The starting design is a nanobody (VHH) that sits against loops and nearby helices of its target, a thioredoxin-like fold domain-containing protein from Erysipelotrichales. Every structure and outcome here is computed, and nothing is measured in a laboratory.

Target: MKKLFILILSVFMLMGCSSKTETISLKKPVTIAFYSIADCGECKAFKKNAIPYFKKVFGKQVTIKMYDMDATSTKTHYDTAINRLADFDQEYYGMGPFIDIEGYFSYLGYRAGDEEAIAKDIHNAQYDKKLTSTLEGHRFSYKS

Starting nanobody: EVQLVESGGGLVQAGGSLRLSCVASGITISKNNLAWYRQPPGNERDWVATIVGSTTVYADSVKGRFTVSRDNAKNTLYLQMNSLEPEDTATYYCWDWQHGIWGQGTLVTVSS

Predicted complex (target, then binder):
């Protein structure tokens, strides 16, 4: 039965509910600037799980910029990005991964599965909808 | 395994200076984001300072009095503490963000 196979996808794969990983339409392109730190399991998880997911759901509307915090050239980009944030405490300086959704907001830290809430936050920001509460403690607003 | 070992704490009079060390093993200190925290008696740990590459940032309460530095050859992080005040009395900890590892701490007591 067709419903069983869709259920098989959701059950067996987690099974195939993700066969319904639908595209997310944006009003305009978005750039995600990812700041990676050395020896970082969360950074590896972001590269493995979040980047492919964003490319899948946003397609050509997303650009991923990758910065290495050990590279000298990264400092200017990083400092510029955190200087846009309203409530970024100096205690957090250099912690990672740092994920800047250019023009919108930033996140500090990443756990597998967060990419779905991030994608929804990006969509909702462009459509003037309320952002998710899921990552509220790790999301930083830009200065007005 | 990553280990951080602090040393250099002790008793010092107000206005004095002290230099703390944090010797690291299992990591390369120049490639890690490291911080100093302190825990005053009966209180929570407070952030003191962080070093990322060549960039140092400080809590307002220690800015201008404390300096963080590294010796990459010795794989050691330093905290130079000048113009010490009784409010600086605490156990001082070295912290490695990437591994979630604390040192065991070194006690600093500042007498008036």
């Amino acid at each position: 039965m067709k419903k069983l196979f869709i259920l098989i996808l959701s059950v067996f794969m987690l099974m195939g509910c993700s066969s319904k990983t639908e595209t997310i339409s944006l009003k305009k392109p978005v750039t995600i600037a990812f700041y990676s730190i050395a020896d970082c399991g969360e950074c590896k998880a972001f590269k493995k799980n979040a980047i492919p997911y964003f490319k899948k759901v946003f397609g050509k509307q997303v650009t991923i910029k990758m910065y290495d915090m050990d590279a000298t050239s990264t400092k200017t980009h990083y400092d510029t990005a955190i200087n846009r944030l309203a409530d970024f405490d100096q205690e957090y300086y250099g912690m990672g991964p740092f994920i800047d959704i250019e023009g919108y907001f930033s996140y500090l830290g990443y756990r597998a599965g967060d990419e779905e809430a991030i994608a929804k936050d990006i969509h909702n920001a462009q459509y003037d909808k309320k952002l998710t509460s899921t990552l509220e403690g790790h999301r930083f607003s830009y200065k007005s | 395994e990553v280990q951080l070992v602090e040393s250099g704490g002790g008793l010092v009079q107000a206005g004095g200076s002290l230099r703390l060390s944090c010797v690291a093993s299992g990591i390369t200190i120049s490639k890690n984001n490291l911080a100093w925290y302190r825990q005053p008696p009966g209180n929570e740990r407070d952030w003191v300072a962080t070093i990322v590459g060549s960039t140092t940032v400080y809590a307002d309460s220690v800015k201008g009095r404390f300096t963080v530095s590294r010796d990459n050859a010795k794989n050691t992080l330093y905290l130079q503490m000048n113009s010490l005040e009784p409010e600086d009395t605490a156990t001082y900890y070295c912290w490695d963000w990437q591994h979630g590892i604390w040192g065991q701490g070194t006690l600093v007591t500042v007498s008036s």

Numbering is sequential along each chain, with no antibody scheme applied. The binder's framework residues Tyr37 and Trp47 meet the target's Gln90–Glu91 stretch. In CDR1, Asn33 hydrogen-bonds to the backbone of target Gly94. CDR2 gathers around target Tyr93, while CDR3 reaches target Ile37 to Asp39, Met95 and Gly96.

## Round 1: positions 32 and 33

Changing asparagine 32 to arginine and asparagine 33 to histidine renders the binder stickier in the prediction. Asn32 has no steady partner, whereas the long, positive Arg32 forms a salt bridge with target Asp39. His33 keeps the backbone hydrogen bond and adds packing against target Ile37, Met69 and Gly94. Either change could be responsible, and this variant becomes the incumbent, the design on which further changes are made.

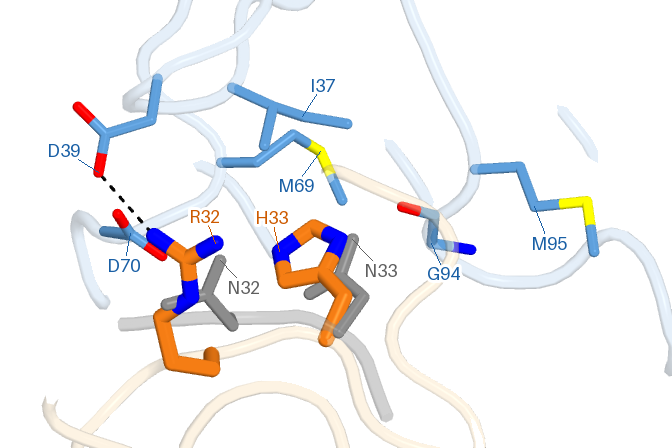
Asparagine 32 to arginine and asparagine 33 to histidine, with old side chains gray, new ones orange, and target residues including Asp39 and Gly94 blue. Each close-up shows one of several predicted models, with close polar atoms joined by dashes; only those that persist from model to model count as bonds in the text.

## Round 2: positions 54 and 57

Incorporating serine 54 to aspartate and valine 57 to phenylalanine is predicted to boost affinity. Neither residue at 54 makes lasting contact. Val57 touches only target Tyr93, but the larger aromatic ring also reaches Gln90. Elsewhere, Arg32 switches from target Asp39 to Asp70, and His33 moves its backbone hydrogen bond from target Gly94 to Tyr93. Both changes are kept.

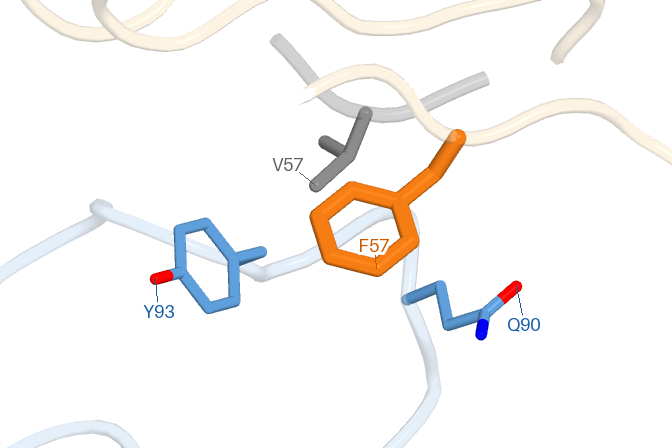
Valine 57 to phenylalanine, beside target Gln90 and Tyr93.

## Round 3: positions 52 and 58

Swapping valine 52 to threonine and tyrosine 58 to proline is expected to leave a far weaker binder. In the incumbent, Val52 rests on target Tyr93 and Gly94, while Tyr58 only grazes Gln90. The variant cannot be placed reliably, so contacts offer no explanation, although proline may distort the backbone. Neither change is kept.

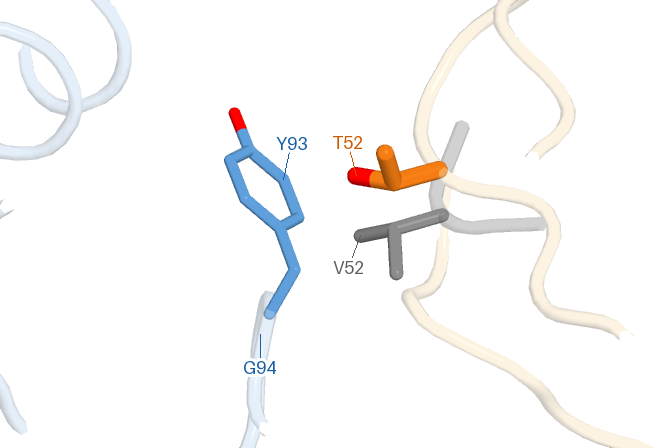
Valine 52 to threonine, beside target Tyr93 and Gly94.

## Round 4: positions 50 and 98

In the variant changing threonine 50 to asparagine and glutamine 98 to leucine, modelled binding is stronger than in the incumbent. Thr50 hardly reaches the target, but the longer Asn50 hydrogen-bonds to the backbone of its Gln90 and Glu91. Leu98 trades glutamine's hydrogen bond to the target's Ala38 backbone for packing against Cys40, a plausible partner for a nonpolar side chain. Both changes carry forward, with their separate contributions unknown.

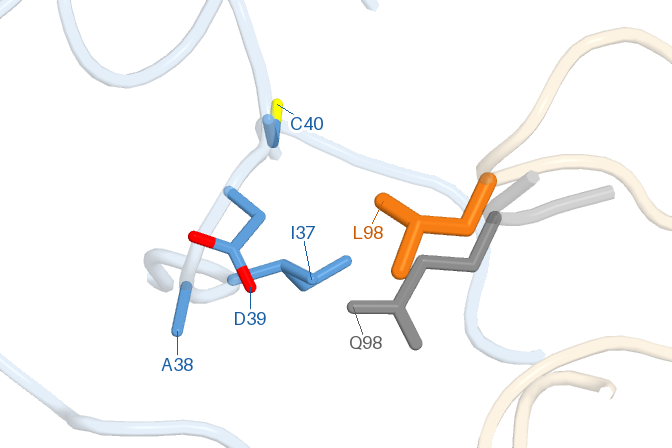
Glutamine 98 to leucine, with the target loop from Ile37 to Cys40.

## Round 5: position 57

Returning phenylalanine 57 to valine is evaluated for its effect on binding, and the computed verdict is strongly unfavorable. Valine still touches target Tyr93 but loses Gln90. Farther away, Arg32 loses its salt bridge to target Asp70, and His33 shifts its hydrogen bond back to target Gly94. This isolated change suggests that the ring helps seat CDR1 as well as covering more surface. Phe57 stays.

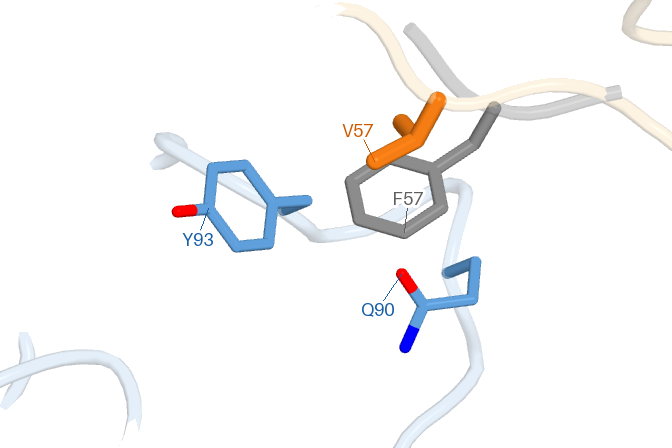
Phenylalanine 57 to valine, beside target Gln90 and Tyr93.

## Round 6: position 100

The prediction for glycine 100 to lysine is improved binding. Neither residue touches the target consistently, and the only other difference is that Arg32 stops resting on target Ile37. The contacts do not explain the gain. Lys100 joins the incumbent.

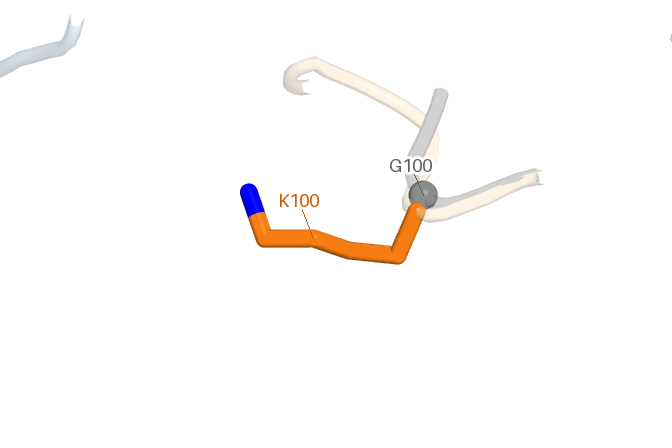
Glycine 100 to lysine, with no target residue near enough to draw.

## Round 7: positions 50 and 98

Changing asparagine 50 to histidine and leucine 98 to isoleucine renders the modelled binder far less sticky. The incumbent's Asn50 bonds to the target backbone, and its Leu98 lies against target Asp39 and Cys40. No dependable arrangement emerges for the variant. A bulkier ring at 50 or earlier branching at 98 might spoil the fit, and both are dropped.

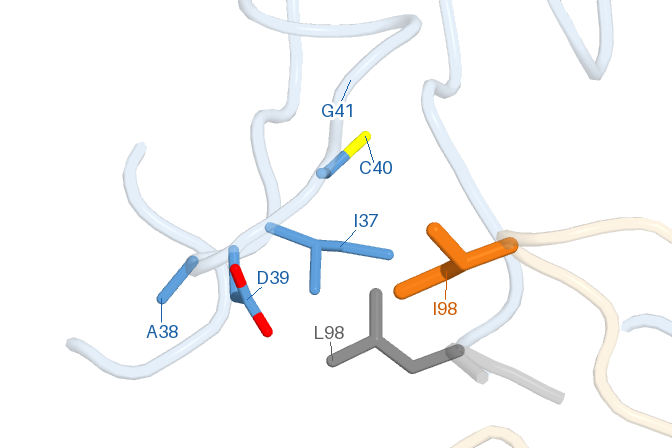
Leucine 98 to isoleucine, with target Ile37 through Gly41.

## Round 8: position 33

Incorporating histidine 33 to glutamine is predicted to reduce affinity sharply. Gln33 retains contact with target Met95 and adds Ile37, but hydrogen-bonds to the backbone at Gly96 instead of Tyr93. Meanwhile, Arg32 loses its bridge to target Asp70, and the binder's Tyr37 and Trp97 lose some packing, although Trp97 gains a hydrogen bond. Histidine's rigid ring may position its neighbors better than a flexible amide does. His33 stays.

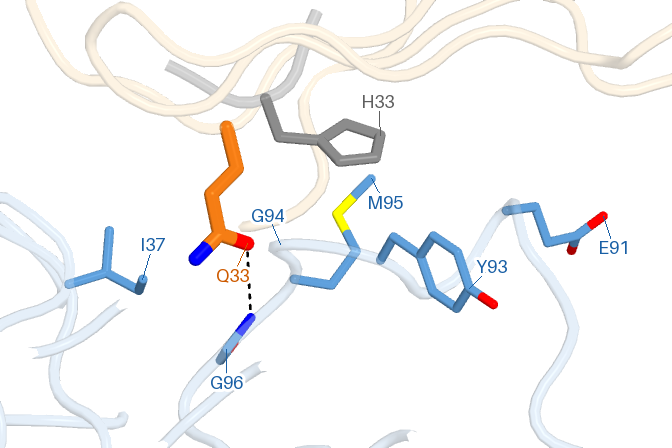
Histidine 33 to glutamine, near target Ile37, Tyr93, Met95 and Gly96.

## Round 9: positions 57 and 98

Swapping phenylalanine 57 to tyrosine and leucine 98 to alanine leaves a much weaker predicted binder. Tyr57 preserves the ring's contacts with target Gln90 and Tyr93. Ala98, however, only brushes the loop that leucine leans on, and Arg32 again loses target Asp70. Lost packing at 98 is a plausible cause, but tyrosine's added hydroxyl cannot be excluded. The incumbent stands.

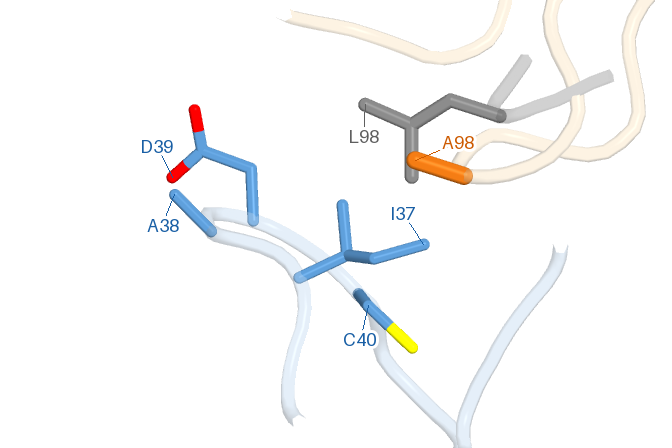
Leucine 98 to alanine, with target Ile37 through Cys40.

## Round 10: positions 55 and 57

In the variant changing threonine 55 to serine and phenylalanine 57 to valine, computed binding is far weaker than in the incumbent. Both changes trim side chains that touch target Tyr93, and the new complex is too uncertain to interpret. Val57 is costly alone in round 5, so serine need not be to blame. Both are discarded.

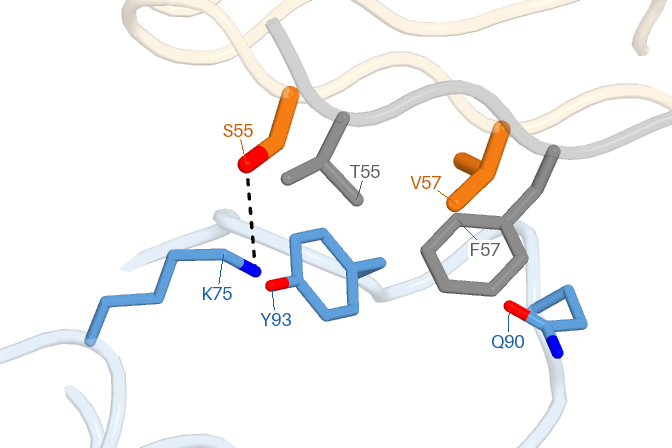
Threonine 55 to serine and phenylalanine 57 to valine, near target Lys75, Gln90 and Tyr93.

## Round 11: positions 33 and 52

Histidine 33 to arginine and valine 52 to phenylalanine are assessed together, and the predicted effect on binding is strongly unfavorable. Arg33 keeps histidine's partners, adds a backbone hydrogen bond at target Glu91 and touches Gly94. Phe52 keeps valine's partners and reaches target Met69. These added contacts leave the decline unexplained, and show that touching more of the target is no guarantee of improvement. Neither change is kept.

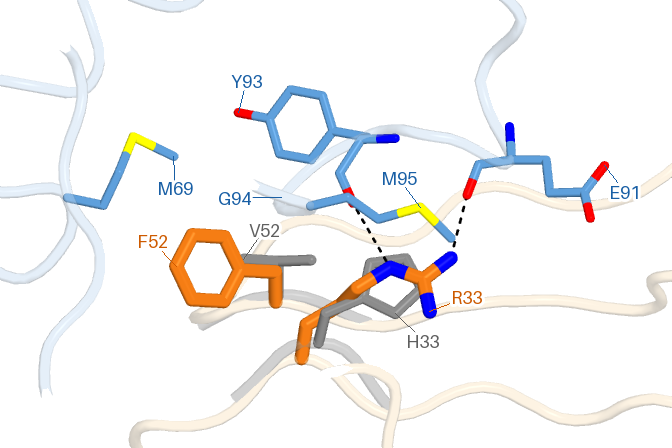
Histidine 33 to arginine and valine 52 to phenylalanine, near target Met69, Glu91 and Tyr93.

## Round 12: position 55

The prediction for threonine 55 to glutamate is impaired binding. Glu55 still touches target Tyr93 and gains a salt bridge with Lys75, while the binder's Val52 loses contact with target Gly94. The new charge pair may not repay that loss and the cost of stripping water from charged groups. Thr55 stays.

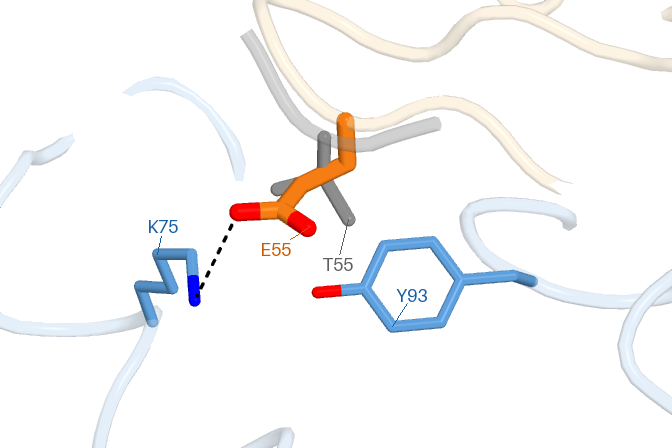
Threonine 55 to glutamate, beside target Lys75 and Tyr93.

## Round 13: positions 32 and 55

Changing arginine 32 to valine and threonine 55 to glycine is expected to render the binder much less sticky. Valine cannot replace arginine's salt bridges to target Asp39 and Asp70, and glycine has no side chain to lay against target Tyr93. Either loss could matter, but the variant's position on the target is unresolved. Both are dropped.

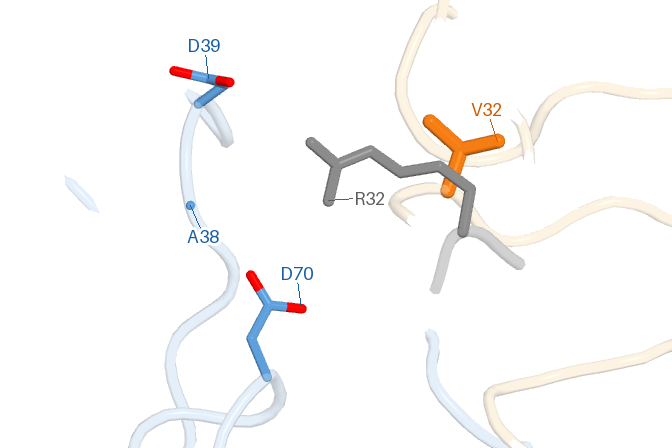
Arginine 32 to valine, overlaid on the incumbent's pose, near target Ala38, Asp39 and Asp70.

## Round 14: positions 55 and 98

Incorporating threonine 55 to arginine and leucine 98 to phenylalanine greatly reduces predicted affinity. No trustworthy placement results. Judging from the incumbent, arginine might bring positive charge near target Lys75, and phenylalanine might crowd target Asp39 and Cys40. The incumbent is unchanged.

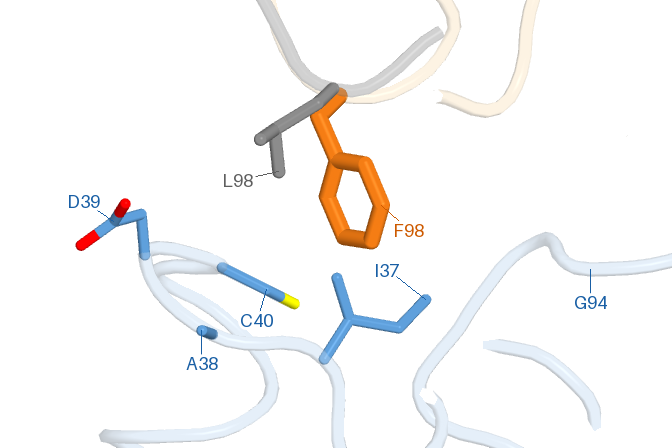
Leucine 98 to phenylalanine, overlaid on the incumbent's pose, near target Ile37 through Cys40 and Gly94.

## Round 15: position 98

Swapping leucine 98 to lysine is predicted to leave a far weaker binder. Nearby target Asp39 might seem to invite a positive charge, yet the variant settles into no reliable arrangement. This spot appears to favor leucine's compact packing over a long, charged chain. Leu98 stays.

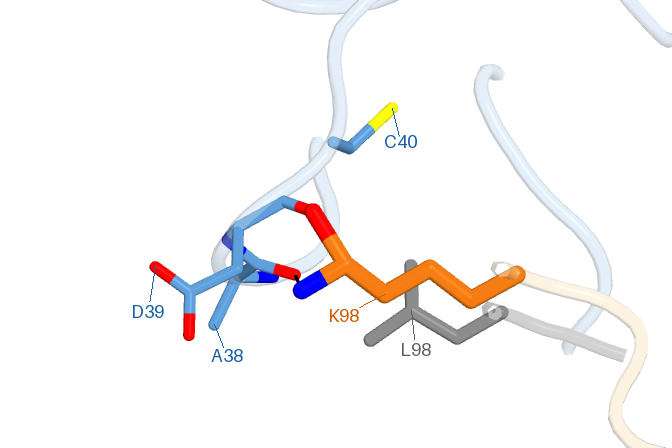
Leucine 98 to lysine, beside target Ala38, Asp39 and Cys40.

## The resulting design

The best design is the incumbent from round 6, predicted to bind far better than the start. It carries Arg32, His33, Asn50, Asp54, Phe57, Leu98 and Lys100, and its interface is modelled with confidence.

Final nanobody: EVQLVESGGGLVQAGGSLRLSCVASGITISKRHLAWYRQPPGNERDWVANIVGDTTFYADSVKGRFTVSRDNAKNTLYLQMNSLEPEDTATYYCWDWLHKIWGQGTLVTVSS

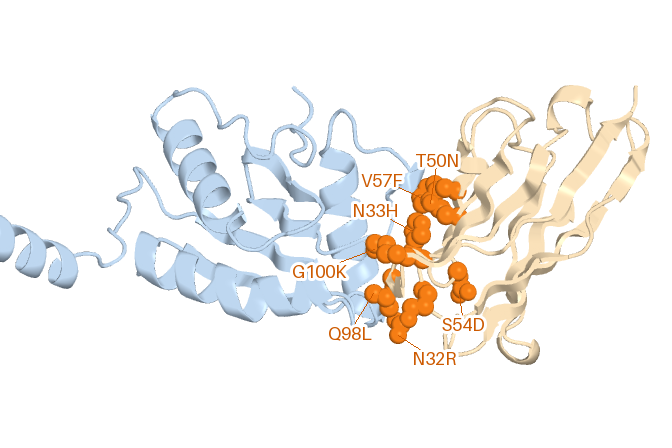
The whole final complex, with the target pale blue, the binder pale orange and side chains that differ from the start as orange spheres.

The predictions favor a binder that offers a positive Arg32 to the target's Asp39 and Asp70, and well-fitted polar groups, His33 and Asn50, to its backbone at Gln90, Glu91 and Tyr93. They also favor aromatic Phe57 across target Gln90 and Tyr93, and nonpolar Leu98 against target Asp39 and Cys40. The binder's modestly sized Val52 and Thr55 complete the packing around target Tyr93, while its aromatic Tyr37, Trp47 and Trp97 supply contacts that no round tests directly. Single changes support His33, Thr55, Phe57, Leu98 and, without an evident contact, Lys100. Arg32, Asn50 and Asp54 are judged only alongside other changes.

The predictions disfavor valine at 57, glutamine at 33, lysine at 98 and glutamate at 55, even though the last two place a charge near its opposite. They also counsel against changes that disturb the bridge from Arg32 to target Asp70, whose loss accompanies several large declines.